Designing an antibody against a Cyclobacteriaceae PAS domain S-box-containing protein

Target sequence: MSYKTLVLTDLQQTIFWVNAGFQRMTGYAADYAIGKKPTFLQGVSTSEKVKCRIRNKLNTGNRVSEIITNYKKNGLAYDCLITIIPLFDSHQVITHYLALEREAA

Starting antibody Fv, each chain numbered sequentially: VH: EVQLQQSGPELVKPGASVKISCKASGYTITNHRINWVKQSHGKSLEWIGDINPSKGRTSYNQKFKARATLTVDKSSSTAYMELRSLTSEDSAVYYCVKSFVFGPNISMFDVWGTGTTVTVSS VL: DIVMTQSPASLAVSLGQRATISCRASKSVSYFDFYLFHWYQQKPGQPPKLLIYLADFLASGVPVRFSGSGSGTDFTLNIHPVEEEDVATYYCQHSSEGRTTFGSGTKLEIK

Backbone model:
């Protein structure tokens, strides 16, 4: 299945941009999300172990794919299939992360 | 609302030059590259070049490099394309286009200008 | 340069049916898990409008009856169901480091 949601962040995971799929999936508007870390999507069932694996992979400059439980604006939990790709400048320095996301079936 | 408003139609003679304006509104012009695209009647779209408005740096399609000049006036949020030594093959609609860039290697042309028709009459 | 070969040049489809438009790049346009490949719609007398980006992401405001698919060098735009407002010319495009080319276009008509 193809990804429908894109989230662009800095290295501290502060959101700079989201596509239209973000609001369709999460219920949150882009202007709410921009400038925040994605912690507003997390809740009681969001696994700390999964978050730790994501952080460790990103810290080593590697892409990561995980399923993480998040929460929509209306409070409904959903499982998010997320692939996060580090983006490099012309000097091979990581500048951003791009998350490709979809709701898992 | 992001908009790119272009100058009106141009009727010019062969060998002349044309300078097309593209006024940006609804976003900060220095945050995004401005591209220029040619569309000949009955033909597909052809990229001319782009400009980074904050630094004035340009890249050109080799086909146009000798005859095209891209500039920006940041104070008026207006991009310009000058095309010199015109021939009948330059008769076309010219678009300015805002690109959105996901880092250095990923871009898309998300907002297109209104278009400027240039007619080169012999 | 990457050559974009678009087919068909024109297509007539009945209302409510599926339109399928193909585009082939002469080289792969891959970047990690996605493709630097886009689709545009141009209605008569209007500028082009971004329809699909990165092969299969819908641009803002584009109806879900539009979809993109493909991988490597072969890409497809699907419209289902086709509506009267879809009469337009459709263009594919690749974009990569300071270079971009467009397909020759596919004119969609209602029969």
């Amino acid at each position: 299945m193809s990804y429908k949601t894109l989230v662009l962040t800095d290295l501290q995971q502060t959101i700079f941009w989201v596509n239209a799929g973000f609001q369709r999936m999460t219920g949150y508007a882009a202007d709410y999300a921009i400038g925040k870390k994605p912690t507003f999507l997390q809740g009681v069932s969001t696994s700390e172990k999964v978050k730790c694996r994501i952080r460790n992979k990103l810290n080593t400059g590697n892409r990561v794919s995980e399923i993480i439980t998040n929460y929509k604006k209306n409070g409904l939990a959903y499982d998010c299939l997320i692939t996060i790709i580090p983006l490099f400048d012309s000097h091979q320095v990581i500048t951003h992360y791009l998350a490709l996301e979809r709701e898992a079936a | 609302e992001v908009q790119l408003q272009q100058s009106g139609p141009e009727l010019v003679k062969p060998g002349a030059s044309v300078k097309i304006s593209c006024k940006a509104s609804g976003y900060t012009i220095t945050n995004h590259r401005i591209n220029w695209v040619k569309q000949s009647h009955g033909k597909s779209l052809e990229w001319i070049g782009d400009i980074n408005p904050s630094k004035g740096r340009t890249s050109y399609n080799q086909k146009f490099k000798a005859r095209a000049t891209l500039t920006v006036d940041k104070s008026s949020s207006t991009a310009y394309m000058e095309l010199r030594s015109l021939t009948s093959e330059d008769s076309a609609v010219y678009y300015c286009v805002k690109s959105f860039v996901f880092g250095p290697n990923i871009s898309m042309f998300d907002v297109w200008g209104t278009g400027t028709t240039v007619t080169v009459s012999s | 340069d990457i050559v974009m070969t678009q087919s068909p040049a024109s297509l007539a489809v009945s209302l409510g049916q599926r339109a399928t438009i193909s585009c082939r790049a002469s080289k792969s346009v891959s970047y990690f898990d996605f493709y630097l490949f886009h689709w545009y719609q141009q209605k008569p007398g209007q500028p082009p409008k971004l329809l699909i980006y990165l092969a299969d992401f819908l641009a803002s405001g584009v109806p879900v009856r539009f979809s993109g698919s493909g991988s490597g060098t072969d890409f497809t735009l699907n419209i289902h169901p086709v509506e009267e407002e879809d009469v337009a010319t459709y263009y594919c495009q690749h974009s990569s480091e300071g270079r971009t080319t467009f397909g020759s276009g596919t004119k969609l008509e209602i029969k």

Every structure and every effect on binding described here comes from computation, not experiment.

1. Heavy-chain Phe102 rests on target Trp17, while light-chain Tyr53 contacts target Leu6 and hydrogen-bonds to Asn19. Does aspartate in place of each undermine what the starting design does well? Yes, it is predicted to. The variant cannot be placed reliably on the target, probably because charged side chains suit this greasy patch poorly.

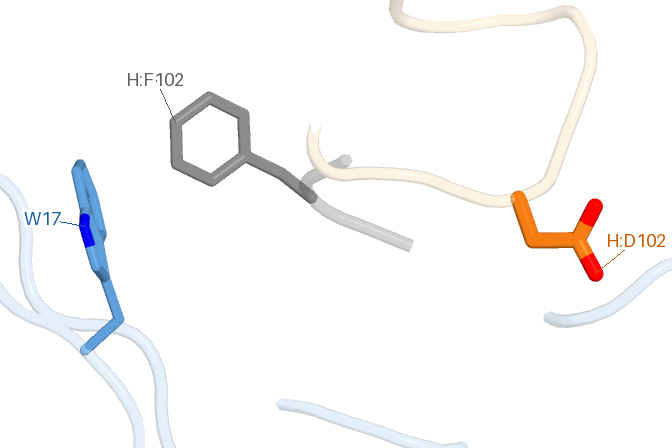
Aspartate in place of heavy-chain Phe102, overlaid on the earlier pose near target Trp17, with the old side chain gray, the new one orange and target residues blue. Throughout, dashed lines are the polar contacts of just the one model drawn; the discussion ignores those that don't recur across predictions.

2. Light-chain Leu54 grazes target Leu6, and light-chain Asp56 hydrogen-bonds to target Ser2. If we introduced arginine in place of Leu54 and serine in place of Asp56, should we expect improvement? No, expect a steep decline. No dependable pose emerges. Arginine may sit badly near Leu6, or serine may miss the hydrogen bond.

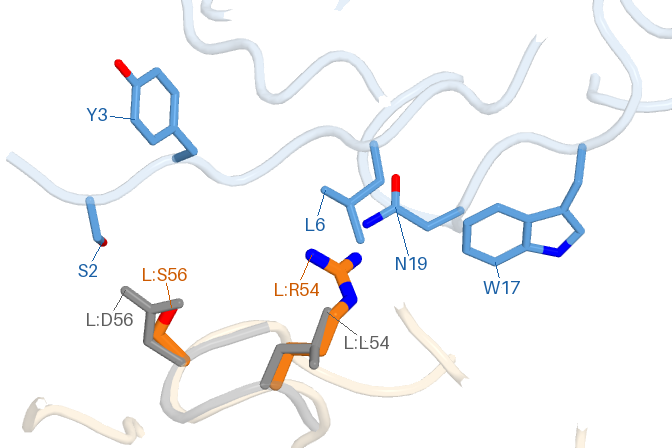
Arginine and serine in place of light-chain Leu54 and Asp56, overlaid on the earlier pose near target Ser2 and Leu6.

3. Light-chain Tyr31 lies against target Leu87, while light-chain Asp33 touches target Ile85 and forms a salt bridge with Arg63. How would you rate valine in place of Tyr31 and tryptophan in place of Asp33? Harmful, by prediction. The pose becomes uncertain, plausibly because tryptophan cannot form the salt bridge and valine has less reach.

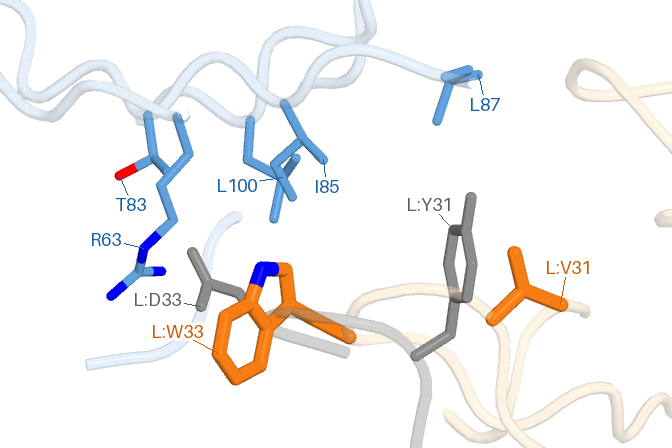
Valine and tryptophan in place of light-chain Tyr31 and Asp33, with target Arg63, Ile85 and Leu87.

4. Heavy-chain Val101 has no consistent target contact, and light-chain Ser60 only brushes target Ala20. Would the antibody bind better or worse with arginine in place of Val101 and tryptophan in place of Ser60? Better, in the model, and both mutations are kept. Trp60 settles on Ala20, while Arg101 finds no lasting partner. The pose shifts, bringing light-chain Val64 and the backbone of Val62 to target Arg24, as heavy-chain Pro104 leaves target Phe88 and Asp89. Extra contact with the target's helix may explain the gain.

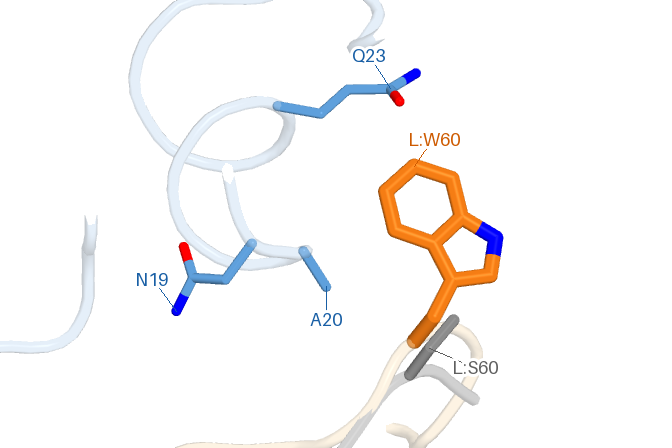
Tryptophan in place of light-chain Ser60, with target Asn19, Ala20 and Gln23.

5. Heavy-chain Phe102 now touches target Leu6 and Trp17, and light-chain Trp60 covers target Ala20. How is binding affected by glutamine in place of Phe102 and glutamate in place of Trp60? Negatively, the prediction says. Gln102 only grazes target His96, and Glu60 hardly reaches Ala20. The shifted pose gains contacts at target Ile85 and Leu87 but loses Arg24. Polar side chains seem poor substitutes for these rings.

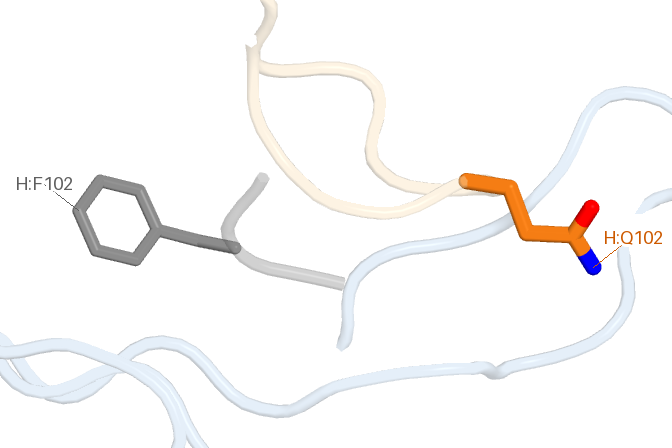
Glutamine in place of heavy-chain Phe102, with the old binder overlaid on the new pose and no target residue close enough to draw.

6. Heavy-chain Phe100 and Phe102 both lean on target Trp17. What are leucine in place of Phe100 and tryptophan in place of Phe102 likely to do to binding? Likely diminish it. Leu100 keeps Trp17, and Trp102 meets target Leu8, Trp17 and Leu98, so the local contacts do not explain the decline. The pose moves away from target Arg24, which may be the cost.

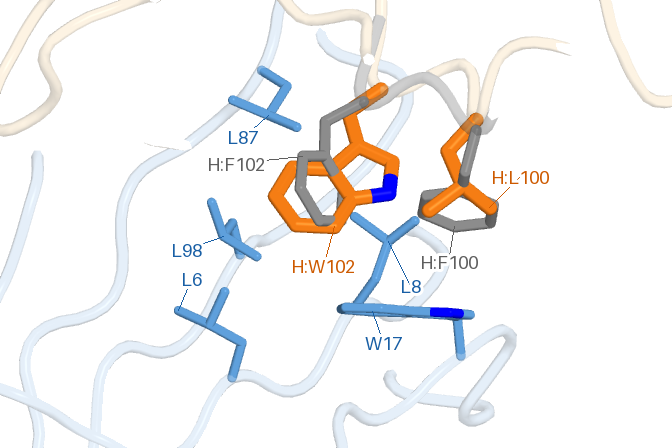
Leucine and tryptophan in place of heavy-chain Phe100 and Phe102, with target Leu8, Trp17 and Leu98.

7. Heavy-chain Phe100 contacts target Trp17, and light-chain Trp60 contacts target Ala20. Do glutamine in place of Phe100 and serine in place of Trp60 undermine the best design so far? Yes, predicted binding falls. Gln100 still meets Trp17, but Ser60 loses Ala20. The antibody leaves target Arg24 and regains Phe88 and Asp89, reversing round 4's shift and suggesting that Trp60 helps hold that pose.

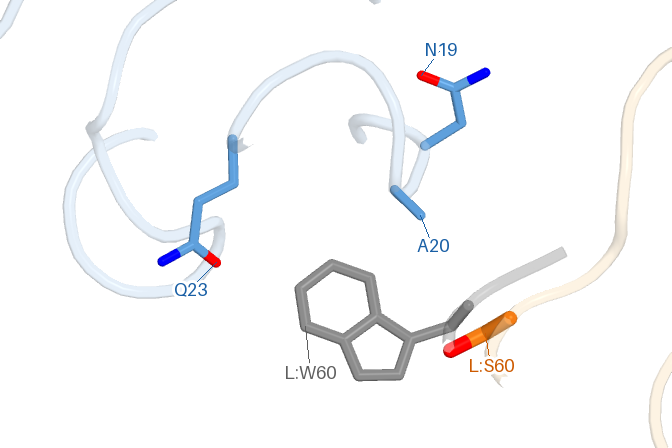
Serine in place of light-chain Trp60, with target Asn19, Ala20 and Gln23.

8. Light-chain Phe34 sits against target Ile85, Leu98 and Leu100, and light-chain Phe57 against target Lys4 and Leu6. With tryptophan in place of Phe34 and serine in place of Phe57, should we expect improvement? No, expect a large decline. The model finds no trustworthy placement. Tryptophan may crowd the target's sheet, while serine probably leaves a gap.

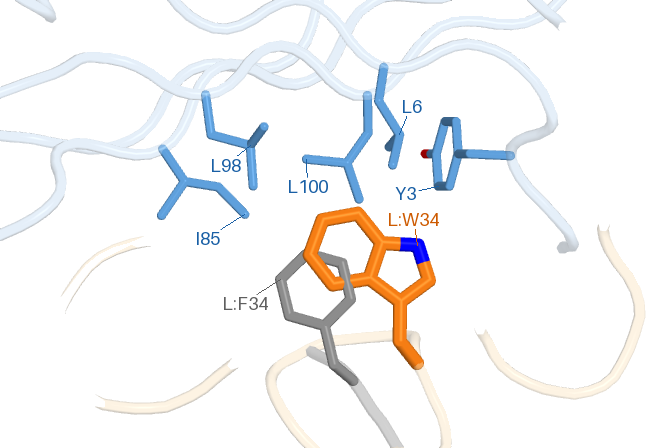
Tryptophan in place of light-chain Phe34, with target Ile85, Leu98 and Leu100.

9. Heavy-chain Phe102 touches target Leu6 and Trp17, whereas heavy-chain Asn105 and Met108 have no regular target contact. How would you rate leucine in place of Phe102, tyrosine in place of Asn105 and tryptophan in place of Met108? Beneficial, by prediction, and all three carry forward. Leu102 nestles among target Leu8, Trp17 and Leu98, Trp108 joins it on Trp17, and Tyr105 stays unengaged. Fuller nonpolar cover of Trp17 may help, though no single mutation can be credited.

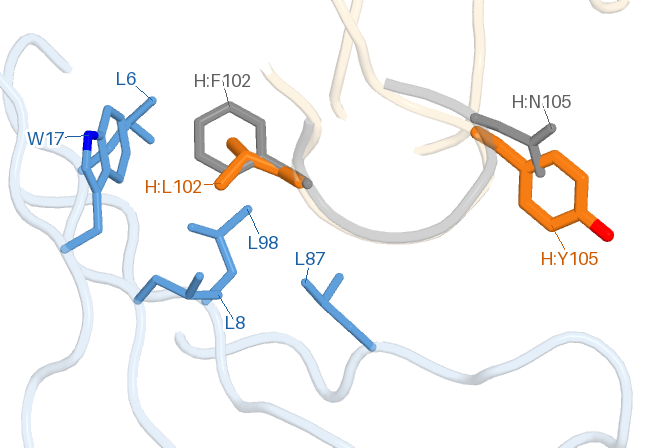
Leucine and tyrosine in place of heavy-chain Phe102 and Asn105, with target Leu8, Trp17 and Leu98.

10. Heavy-chain Gly103 skims target Leu87, and light-chain Asp56 now only skims target Ser2, Tyr3 and Lys4. Would binding be better or worse with serine in place of Gly103 and glutamate in place of Asp56? Better, as modelled, so both stay. Ser103 touches Leu87 only lightly, but Glu56 hydrogen-bonds to Ser2. Glutamate's extra length plausibly restores the reach to the target's N-terminus.

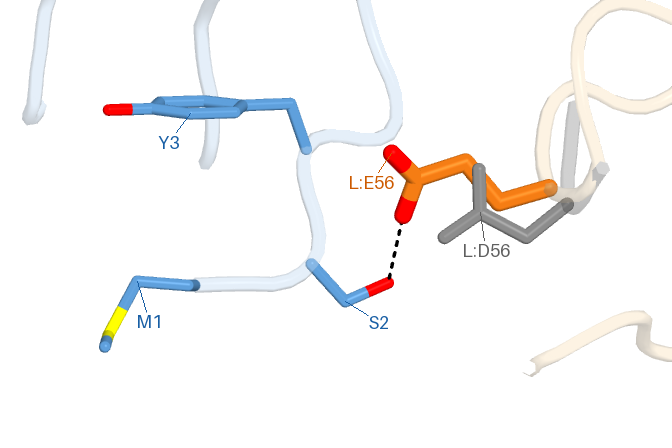
Glutamate in place of light-chain Asp56, with target Met1, Ser2 and Tyr3.

11. Light-chain Phe34 contacts target Ile85, Leu98 and Leu100, and light-chain Tyr53 hydrogen-bonds to target Asn19. How is binding affected by valine in place of Phe34 and phenylalanine in place of Tyr53? Positively, the prediction says, and the pair is retained. Val34 keeps only Leu100, and Phe53 trades the hydrogen bond for packing against target Leu6 and Trp17. Light-chain Trp60 loses a contact with target Gln23, but light-chain Tyr31 gains target Ile85, Leu87 and a hydrogen bond to Pro86's backbone. The smaller valine may let its loop settle closer.

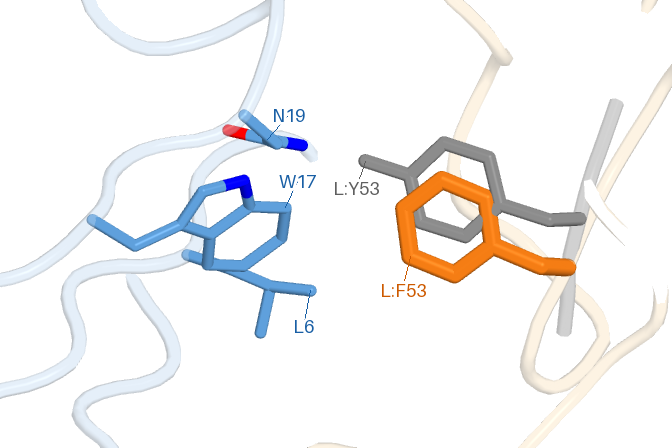
Phenylalanine in place of light-chain Tyr53, with target Leu6, Trp17 and Asn19.

12. Heavy-chain Phe100 meets target Trp17, light-chain Phe57 spans target Tyr3, Lys4, Leu6 and Leu100, and light-chain Trp60 covers target Asn19 and Ala20. What are tyrosine in place of both Phe100 and Trp60, and tryptophan in place of Phe57, likely to do to binding? Likely diminish it greatly. The pose is no longer credible. All three remain aromatic, so shape may matter, but the culprit is unclear.

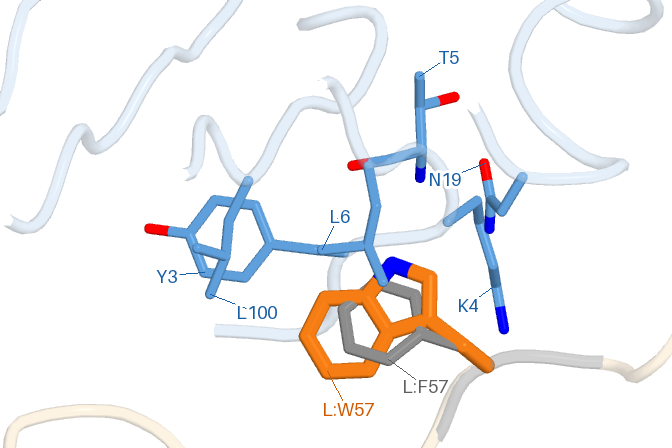
Tryptophan in place of light-chain Phe57, overlaid on the earlier pose near target Tyr3, Lys4, Leu6 and Leu100.

13. Heavy-chain Leu102 sits among target Leu8, Trp17 and Leu98, and light-chain Phe57 lies across target Tyr3, Lys4, Leu6 and Leu100. Do histidine in place of Leu102 and leucine in place of Phe57 undermine the best design so far? Yes, severely, by prediction. No convincing complex results. Histidine may be too polar for its neighbors, and leucine may lack the ring's flat breadth.

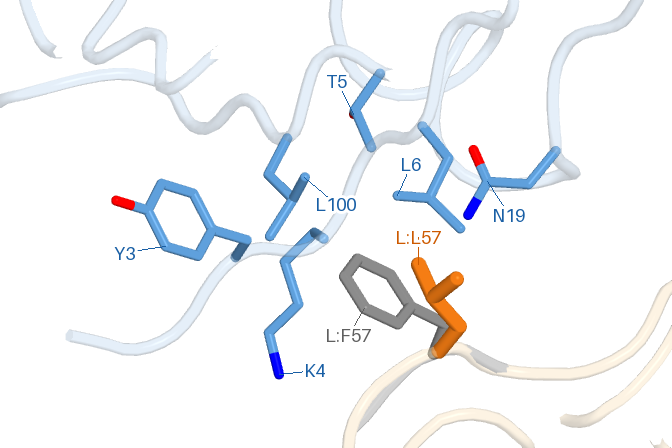
Leucine in place of light-chain Phe57, overlaid on the earlier pose near target Tyr3, Lys4, Leu6 and Leu100.

14. Heavy-chain Pro104 touches target Asp89, light-chain Tyr31 grips target Ile85 through Phe88, and light-chain Phe53 meets target Leu6 and Trp17. With phenylalanine in place of Pro104, alanine in place of Tyr31 and tryptophan in place of Phe53, should we expect improvement? No, expect a sharp decline. The placement becomes unreliable. Alanine cannot supply tyrosine's packing or side-chain hydrogen bonds, and the two larger rings may not fit.

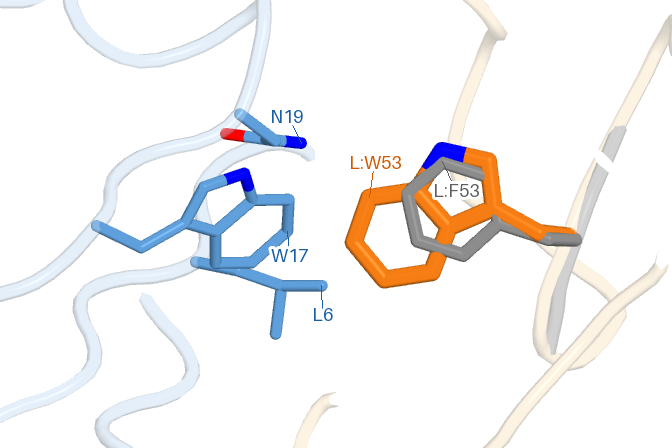
Tryptophan in place of light-chain Phe53, overlaid on the earlier pose near target Leu6, Trp17 and Asn19.

15. Heavy-chain Ser103 now rests against target Leu87, and light-chain Leu54 grazes target Leu6. How would you rate aspartate in place of Ser103 and valine in place of Leu54? Very harmful, most likely. The model cannot settle on a pose. A charge beside Leu87 could be costly, although Leu54, also replaced in round 2, may matter more than its faint contact suggests.

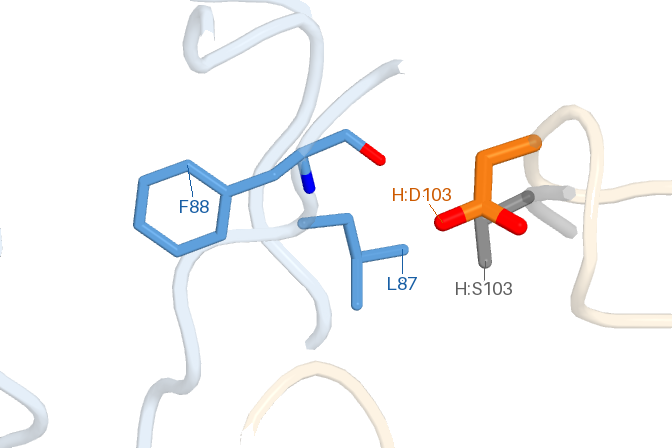
Aspartate in place of heavy-chain Ser103, with target Leu87 and Phe88.

The best design overall comes from round 11 and includes the mutations of rounds 4, 9 and 10. It has a confidently modelled interface and is predicted to bind far better than the start.

Final sequence: VH: EVQLQQSGPELVKPGASVKISCKASGYTITNHRINWVKQSHGKSLEWIGDINPSKGRTSYNQKFKARATLTVDKSSSTAYMELRSLTSEDSAVYYCVKSFRLSPYISWFDVWGTGTTVTVSS VL: DIVMTQSPASLAVSLGQRATISCRASKSVSYFDVYLFHWYQQKPGQPPKLLIFLAEFLAWGVPVRFSGSGSGTDFTLNIHPVEEEDVATYYCQHSSEGRTTFGSGTKLEIK

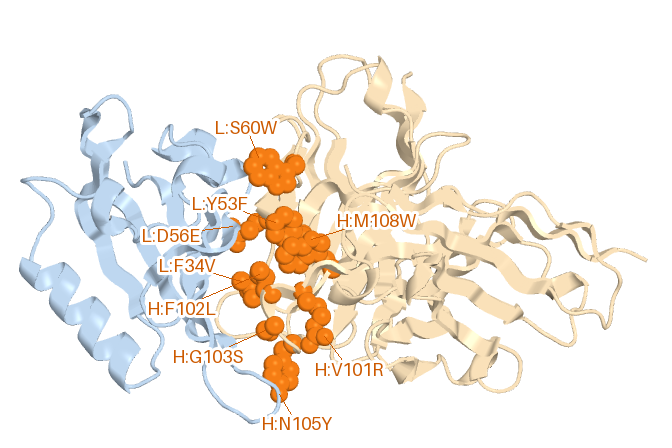
The final complex, with the target pale blue, the antibody pale orange and side chains that differ from the start as orange spheres.

The predictions favor well-fitted nonpolar cover of the target's sheet. Target Trp17 and its neighbors Leu6, Leu8 and Leu98 take heavy-chain Phe100, Leu102 and Trp108 and light-chain Phe53. Around target Leu100, the preferred pair is a compact light-chain Val34 and a flat Phe57. At the edges, the favored light chain offers tyrosine at 31 and phenylalanine at 32 for target Ile85 through Phe88, aspartate at 33 for Arg63, glutamate at 56 for Ser2 and Tyr3, and tryptophan at 60 for Asn19 and Ala20, with Val64 on Arg24.

The predictions disfavor charged or polar residues at heavy-chain 102, a charge at heavy-chain 103, tryptophan at light-chain 34 or 53, and replacing light-chain Tyr31, Leu54, Phe57 or Trp60. Because mutations were always combined, these preferences for individual positions remain inferences.